# Reviewing a nanobody against translation initiation factor IF-1

Target, translation initiation factor IF-1: MAKKDGAIEVEGRVVEPLPNAMFRIELENGHKVLAHISGKMRQHYIRILPEDRVVVELSPYDLSRGRIVYRYK

Starting nanobody (VHH): QVQLVESGGGSVQAGGSLRLSCAASGSTSSIVLVGWYRQAPGKQRELVAAINKVGATEYADFVKGRFTISRDNAKNTVYLQMNSLKPEDTAVYYCKAMSLTSGRVQKLLDYWGQGTQVTVSS

The predicted pose of the binder on its target:
Amino acid sequence: MAKKDGAIEVEGRVVEPLPNAMFRIELENGHKVLAHISGKMRQHYIRILPEDRVVVELSPYDLSRGRIVYRYK
Amino acid sequence: QVQLVESGGGSVQAGGSLRLSCAASGSTSSIVLVGWYRQAPGKQRELVAAINKVGATEYADFVKGRFTISRDNAKNTVYLQMNSLKPEDTAVYYCKAMSLTSGRVQKLLDYWGQGTQVTVSS
Repeated sequence: MAKKDGAIEVEGRVVEPLPNAMFRIELENGHKVLAHISGKMRQHYIRILPEDRVVVELSPYDLSRGRIVYRYK
Repeated sequence: QVQLVESGGGSVQAGGSLRLSCAASGSTSSIVLVGWYRQAPGKQRELVAAINKVGATEYADFVKGRFTISRDNAKNTVYLQMNSLKPEDTAVYYCKAMSLTSGRVQKLLDYWGQGTQVTVSS
């Protein structure tokens, strides 16, 4: 019961990769997010490329930052 | 479904003050960010200030401490206090809300007010 509705999962598009497994993501409304790849995806060596469609988990307290938790395809 | 109504615009002499209000109705609990934007004739709409759910604020560089964004949660209203107004602040001021959709994978949607004119004469 510790997981709450504080986590926001939204769909986005990868704009560009950044150092340290970080990425710039653009959401459907044009909002830009700086996101890390999730630890689970890092452990499974999931590759993220420009133009990939992803799901990003955002904090409702800081919408400019998030965590990539899923890659489509 | 969020509706936004701006008010408080008008004409003022340089050096004067105005307070803009953005009253939100509808699914207001889903709002995660409210911002003020402005657009002068022939220019692109630009961010002025924004405030999130926890009260953290962001200001454009041109504000330079002259404007203050604040929120009254009981009234679902966000304010922009504009002090030391200059003729270059003349523009239509828009309120924007970013809101979450319901569902397993959520989306951020933008809602805009109709704008309120601010005119600063020298």

Residues are numbered sequentially along each chain, not by an antibody scheme. All structures and binding outcomes are model predictions, and experiments might show otherwise.

The site combined strands and loops. The binder's CDR3 lay against target strand residues Ile8, Glu9, Leu27 and His31 and loop residues Glu28 and Asn29, while CDR1 and CDR2 met the target loop carrying Tyr61 and Leu63. Each trial mutated the parent sequence, meaning the best binder so far.

## Trial 1: Gln106 to Trp

Gln106 to Trp was evaluated, and the binder was predicted to bind more weakly than the parent sequence. This CDR3 glutamine had hydrogen-bonded to target Glu9, backbone to backbone. Tryptophan gave no reliable bound structure, perhaps because its bulky ring hindered that close approach.

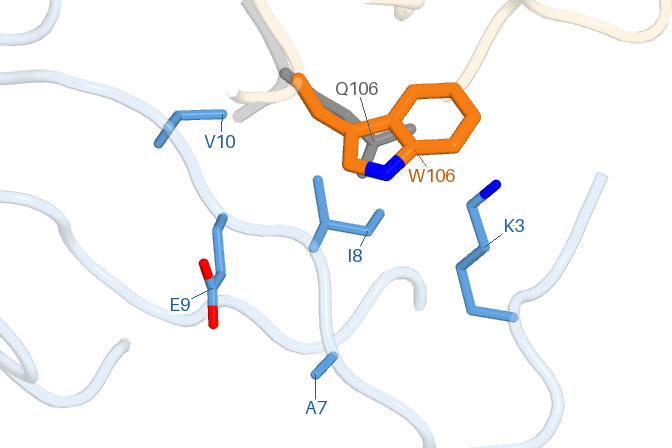
Gln106 to Trp near target Ile8, Glu9 and Val10, with the old side chain gray, the new one orange and target residues blue. In every panel, a dashed line is a polar contact in that particular model; the discussion ignores those that don't recur across predictions.

## Trial 2: Arg104 to Tyr

When the Arg104 to Tyr variant was assessed, its predicted binding roughly matched the parent's. Neither side chain held a steady target contact at this CDR3 position, which probably explains the tolerance. Arginine stayed.

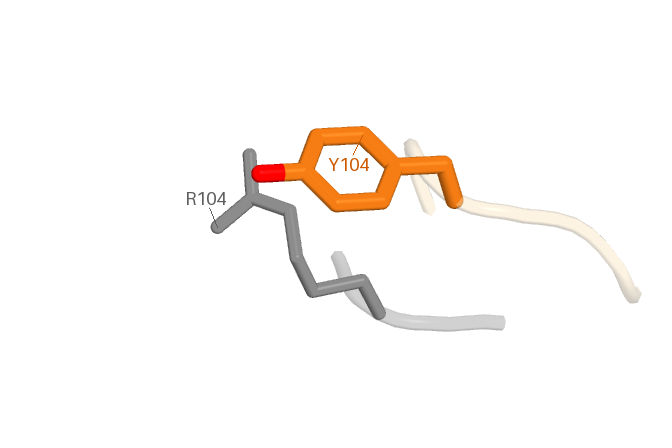
Arg104 to Tyr, with no target residue near enough to draw.

## Trial 3: Asp110 to His

The Asp110 to His variant was expected to bind the target worse. In CDR3, the aspartate had hydrogen-bonded to and rested against target Asn29. Histidine left the placement uncertain, possibly because its ring could not mimic a compact carboxylate accepting a bond from an amide.

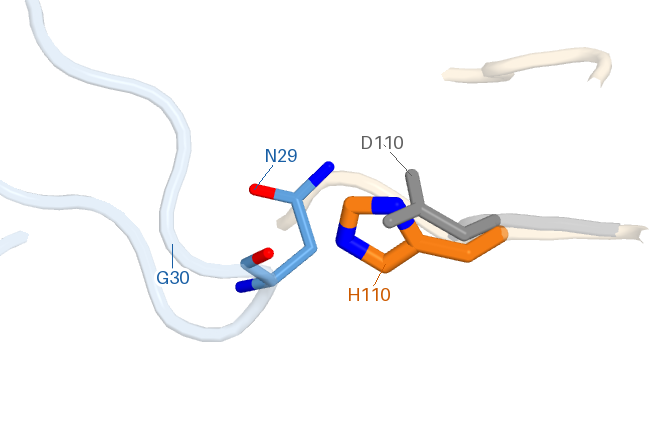
Asp110 to His, overlaid on the parent's pose, beside target Asn29 and Gly30.

## Trial 4: Lys53 to Ile

Evaluation of Lys53 to Ile predicted binding about as strong as the parent's. The CDR2 lysine had no lasting target contact, whereas isoleucine packed against target Pro60. This nonpolar contact apparently added little, and the mutation was not kept.

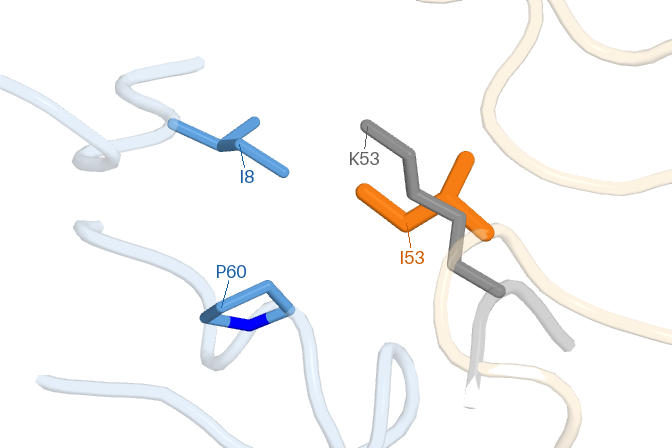
Lys53 to Ile near target Ile8 and Pro60.

## Trial 5: Leu33 to Met, Lys107 to Ser, Asp110 to Ile

Assessed together, Leu33 to Met, Lys107 to Ser and Asp110 to Ile lowered predicted binding. In the parent, CDR1 Leu33 packed on target Leu63, Lys107 formed a salt bridge with target Glu28, and Asp110 bonded to target Asn29. The variant had no dependable pose. Serine lacks the charge and isoleucine the hydrogen-bonding side chain, but no single mutation could be blamed.

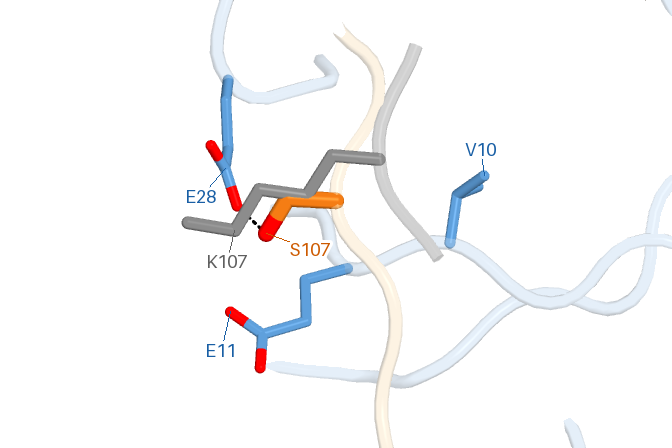
Lys107 to Ser near target Val10, Glu11 and Glu28.

## Trial 6: Leu100 to Ile, Gln106 to Arg, Lys107 to Asn

With Leu100 to Ile, Gln106 to Arg and Lys107 to Asn, modelled binding was worse. These CDR3 positions had supplied packing on target Ile8, backbone pairing with Glu9 and the salt bridge to Glu28, respectively. The variant could not be placed with confidence, and the mutations' separate effects were unresolved.

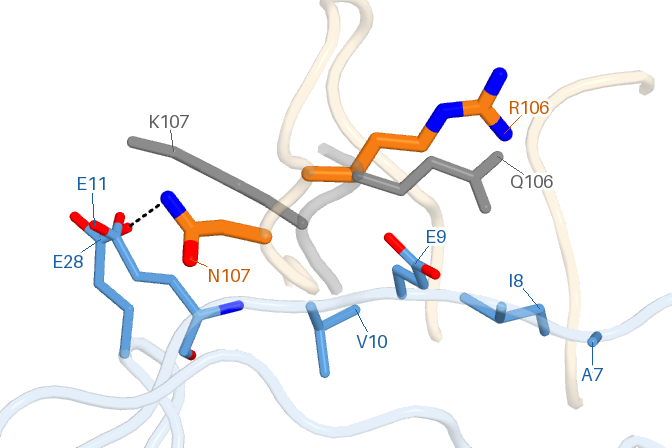
Gln106 to Arg and Lys107 to Asn near target Ile8 through Glu11 and Glu28.

## Trial 7: Leu108 to Ala

Leu108 to Ala was evaluated and predicted to bind more strongly than the parent. The CDR3 leucine had packed on target Leu27. Alanine kept that contact and added target Asn29, although binder Lys107 stopped packing on target Glu28. Gaining a contact with a smaller side chain suggested that the loop could now settle closer. This variant became the parent sequence.

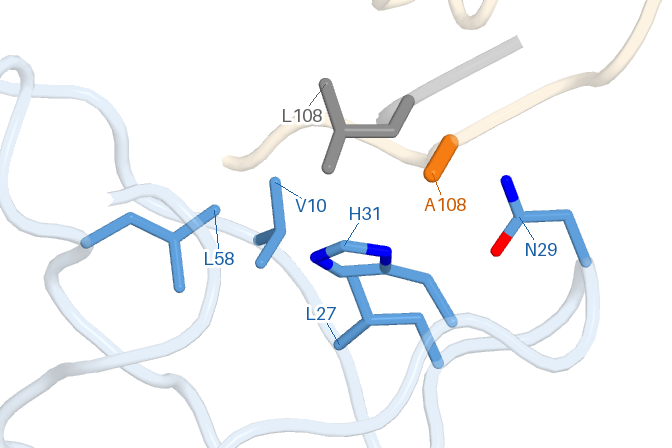
Leu108 to Ala among target Val10, Leu27, Asn29 and His31.

## Trial 8: Ala108 to Arg

On assessment, the Ala108 to Arg variant had far weaker predicted binding than the parent. Alanine's fit against target Leu27 and Asn29 gave way to an uncertain pose. A long, charged side chain was probably hard to accommodate where a methyl group had sufficed.

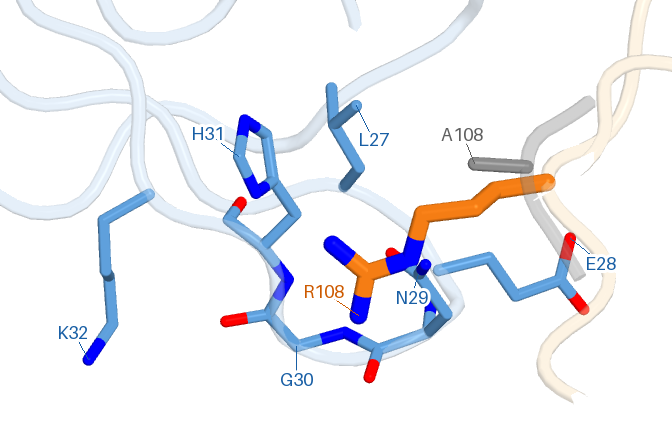
Ala108 to Arg, overlaid on the parent's pose, near target Leu27 through Lys32.

## Trial 9: Gln106 to Arg

The Gln106 to Arg variant was expected to bind the target better. In the current parent, glutamine paired its backbone with target Glu9 and Glu11 and also hydrogen-bonded to target Lys3. Arginine kept the pairing and lost the Lys3 bond, so these contacts did not explain the gain, though positive charge may suit this acidic strand.

The mutation was carried forward. It had also appeared in trial 6, but with other mutations and a different parent.

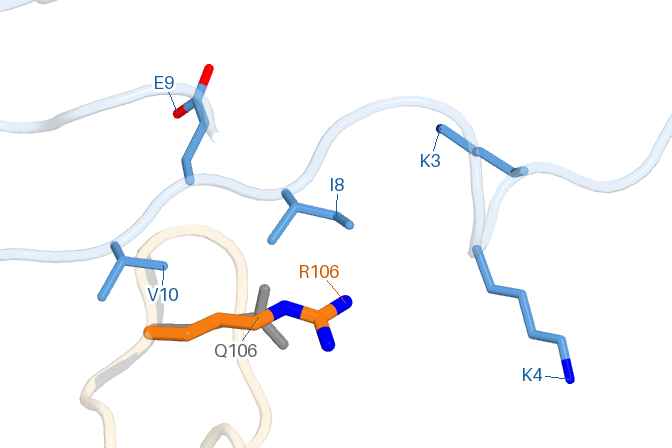
Gln106 to Arg near target Lys3, Lys4, Ile8 and Glu9.

## Trial 10: Val105 to Ala

Evaluating Val105 to Ala gave weaker predicted binding than the parent's. The CDR3 valine packed on target Glu11 and Val55, while alanine reached only Glu11. Elsewhere, binder Val54 gained target Pro60 and Lys107 lost its salt bridge to target Glu28. Valine's branches probably supplied useful nonpolar contact that alanine was too short to make.

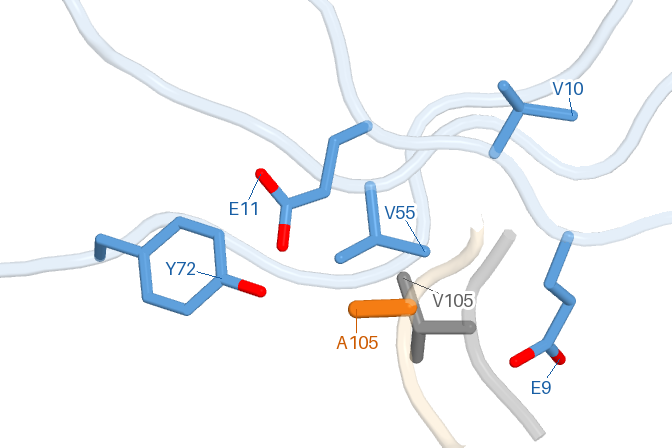
Val105 to Ala near target Glu11, Val55 and Tyr72.

## Trial 11: Arg104 to Asn, Arg106 to Ile, Asp110 to Asn

Arg104 to Asn, Arg106 to Ile and Asp110 to Asn were assessed jointly, and predicted binding fell sharply. By now, binder Arg104 formed a salt bridge with target Glu9, alongside the backbone pairing of Arg106 and the bond from Asp110 to target Asn29. No reliable complex emerged. Removing both arginines beside an acidic strand was a plausible cause, but was not isolated.

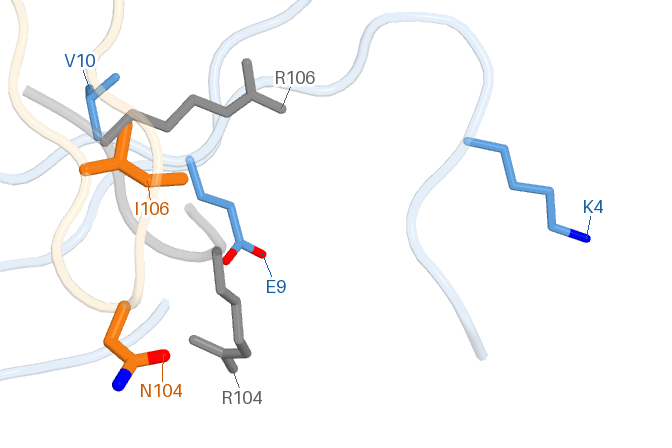
Arg104 to Asn and Arg106 to Ile near target Lys4, Glu9 and Val10.

## Trial 12: Ala108 to Asn

For Ala108 to Asn, modelled binding was far worse. Alanine had nestled against target Leu27 and Asn29, whereas the asparagine variant had no trustworthy pose. Asparagine is no larger than the original leucine, so size alone seemed insufficient as an explanation. The results at this position suggested a preference for a side chain both small and nonpolar.

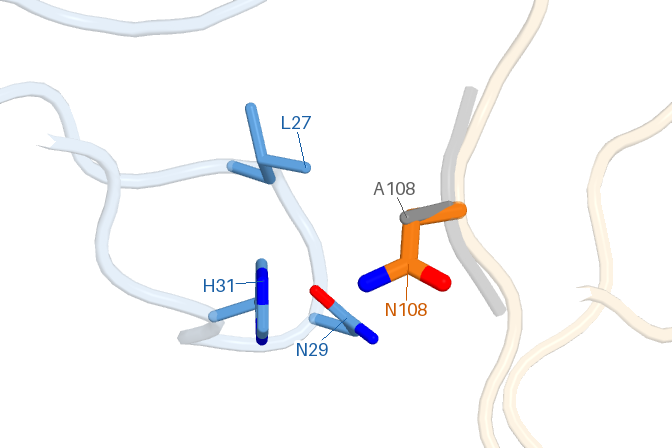
Ala108 to Asn, overlaid on the parent's pose, beside target Leu27, Asn29 and His31.

## Trial 13: Leu33 to Phe

Leu33 to Phe was evaluated, with binding predicted to be weaker than the parent's. The CDR1 ring kept leucine's contact with target Leu63 and added His31. Binder Asn52, Ala56 and Met98 gained target Leu63, Tyr61 and Leu27, respectively. However, binder Val32 left target Leu63, Val54 left target Tyr61, and the Lys107 salt bridge broke. The ring seemingly won its new contacts by disturbing the existing fit.

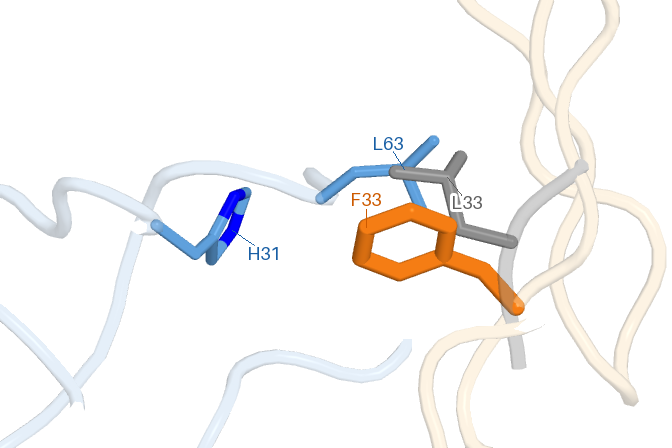
Leu33 to Phe beside target His31 and Leu63.

## Trial 14: Leu33 to Ile

Assessment of Leu33 to Ile indicated weaker predicted binding. Isoleucine still packed on target Leu63, but binder Val32 moved from target Leu63 to Ile8, Val54 moved from target Tyr61 to Pro60, and Asn52 gained target Leu63. Binder Arg106 also lost its backbone bond to target Glu9. As with phenylalanine, the neighbors shifted, suggesting that leucine's shape mattered beyond its hydrophobicity.

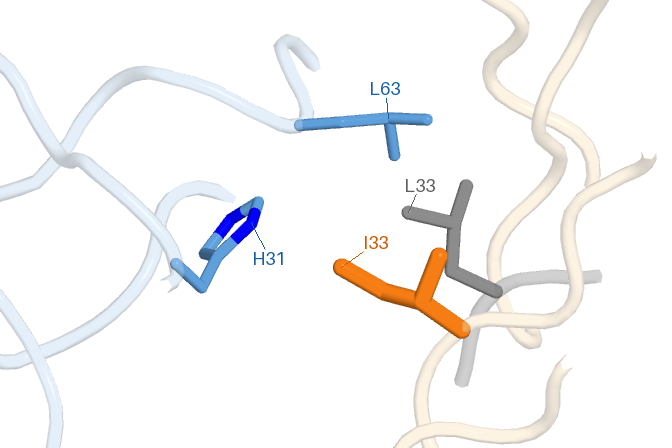
Leu33 to Ile beside target His31 and Leu63.

## Trial 15: Asn52 to Lys, Lys53 to Val, Leu109 to Ile

The variant with Asn52 to Lys, Lys53 to Val and Leu109 to Ile was expected to bind better. Before and after, CDR2 position 52 only grazed target Pro60 through Leu63, position 53 had no steady contact, and CDR3 position 109 just brushed target Asn29. Binder Lys107 lost its salt bridge to target Glu28. The contacts did not account for the gain, and no mutation could be credited individually. All three entered the parent sequence.

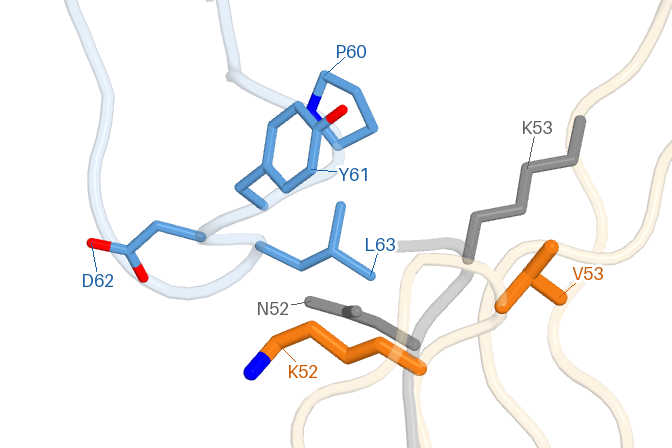
Asn52 to Lys and Lys53 to Val near target Pro60 through Leu63.

## Trial 16: Ala56 to Asn

Ala56 to Asn was evaluated and predicted to bind about as strongly as the parent. The CDR2 alanine had no consistent contact, while asparagine hydrogen-bonded to the backbone of target Tyr61. Such a bond may merely replace one to water. Alanine was retained.

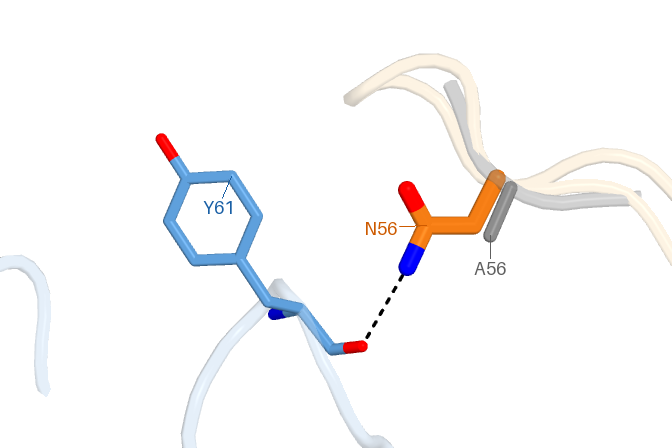
Ala56 to Asn beside target Tyr61.

## Trial 17: Val32 to Asp, Leu100 to His, Arg104 to Ser

When Val32 to Asp, Leu100 to His and Arg104 to Ser were assessed, predicted binding was far below the parent's. Val32 had packed on target Leu63, Leu100 on target Ile8, and Arg104 had bridged to target Glu9. The variant's placement was unreliable. Polar groups facing nonpolar partners and the missing positive charge could each have contributed.

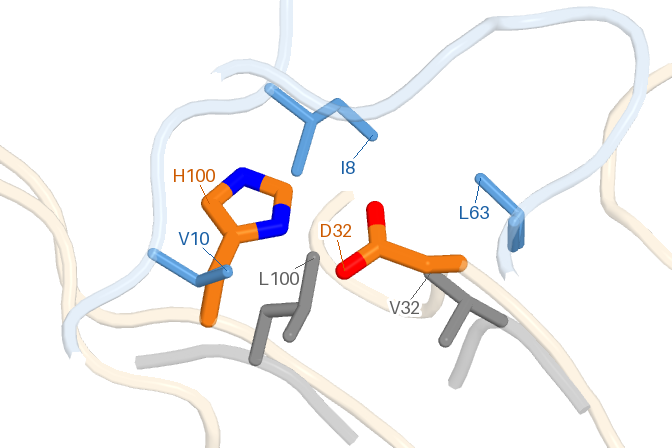
Val32 to Asp and Leu100 to His near target Ile8, Val10 and Leu63.

## Trial 18: Leu100 to Ile, Arg106 to Lys, Asp110 to Asn

With Leu100 to Ile, Arg106 to Lys and Asp110 to Asn, modelled binding was far worse. Ile100 added target Val10 to its Ile8 contact, and Asn110 added a bond to the backbone of target Asn29. Binder Val32 and Leu33 gained target Ile8 and Leu63, respectively, and Lys107 regained its bridge to target Glu28.

However, Lys106 kept its backbone bond to target Glu11 but not Glu9. Binder Arg104 also lost target Glu9, Val105 lost target Val55, and Lys107 lost target Glu11. Loosening along this strand probably outweighed the gains, though the responsible mutation was unknown.

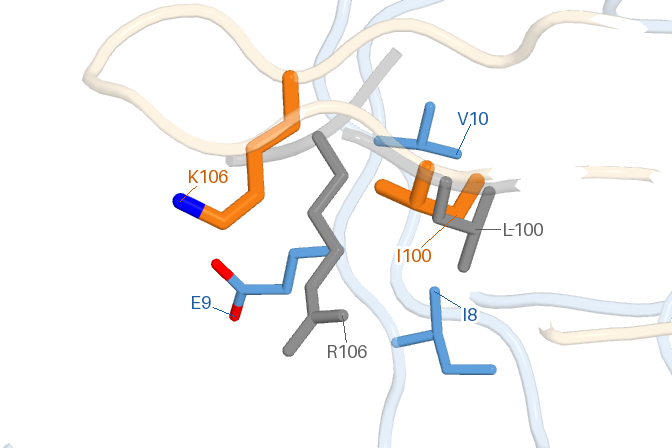
Leu100 to Ile and Arg106 to Lys near target Ile8, Glu9 and Val10.

## The resulting design

The best design came from trial 15 and carried Asn52 to Lys, Lys53 to Val, Gln106 to Arg, Leu108 to Ala and Leu109 to Ile. It was predicted to bind far better than the starting nanobody, with moderate confidence in the modelled interface.

Final sequence: QVQLVESGGGSVQAGGSLRLSCAASGSTSSIVLVGWYRQAPGKQRELVAAIKVVGATEYADFVKGRFTISRDNAKNTVYLQMNSLKPEDTAVYYCKAMSLTSGRVRKAIDYWGQGTQVTVSS

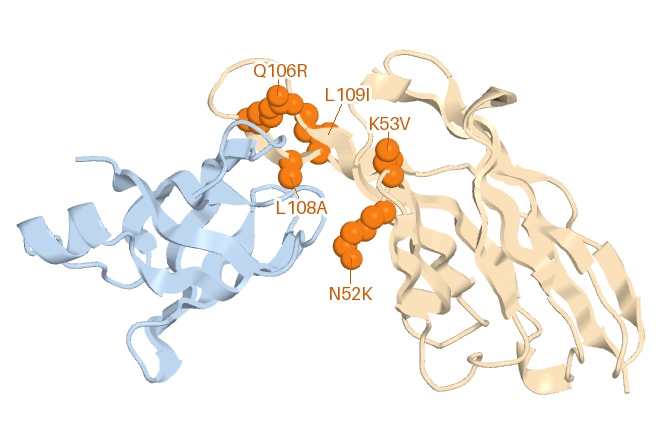
The final complex, with the target pale blue, the binder pale orange and side chains differing from the start as orange spheres.

## What this target wants

The predictions favored a CDR3 laid closely along the target strand from Ile8 to Glu11. Binder Arg106 paired its backbone with target Glu9 and Glu11, Arg104 bridged to Glu9, Val105 packed on Glu11 and Val55, and Lys107 rested on Glu11. Beside target Leu27 and Asn29, the preference was for small, nonpolar Ala108 and compact, hydrogen-bonding Asp110.

Nonpolar binder residues completed the interface: Leu100 on target Ile8, Met98 on His31, Val32 on Leu63, and Val54 on Pro60 and Tyr61. None was mutated alone, so their requirements remained less certain. Leucine was preferred at binder position 33, even without a steady final contact.

The predictions argued against Trp106, Ala105, His110, bulky or polar residues at 108, and Phe or Ile at 33. Extra contacts from binder positions 53 and 56 brought no clear benefit, and the salt bridge to target Glu28 appeared dispensable. Preserving the fit along the strand generally seemed more valuable than adding contacts around it.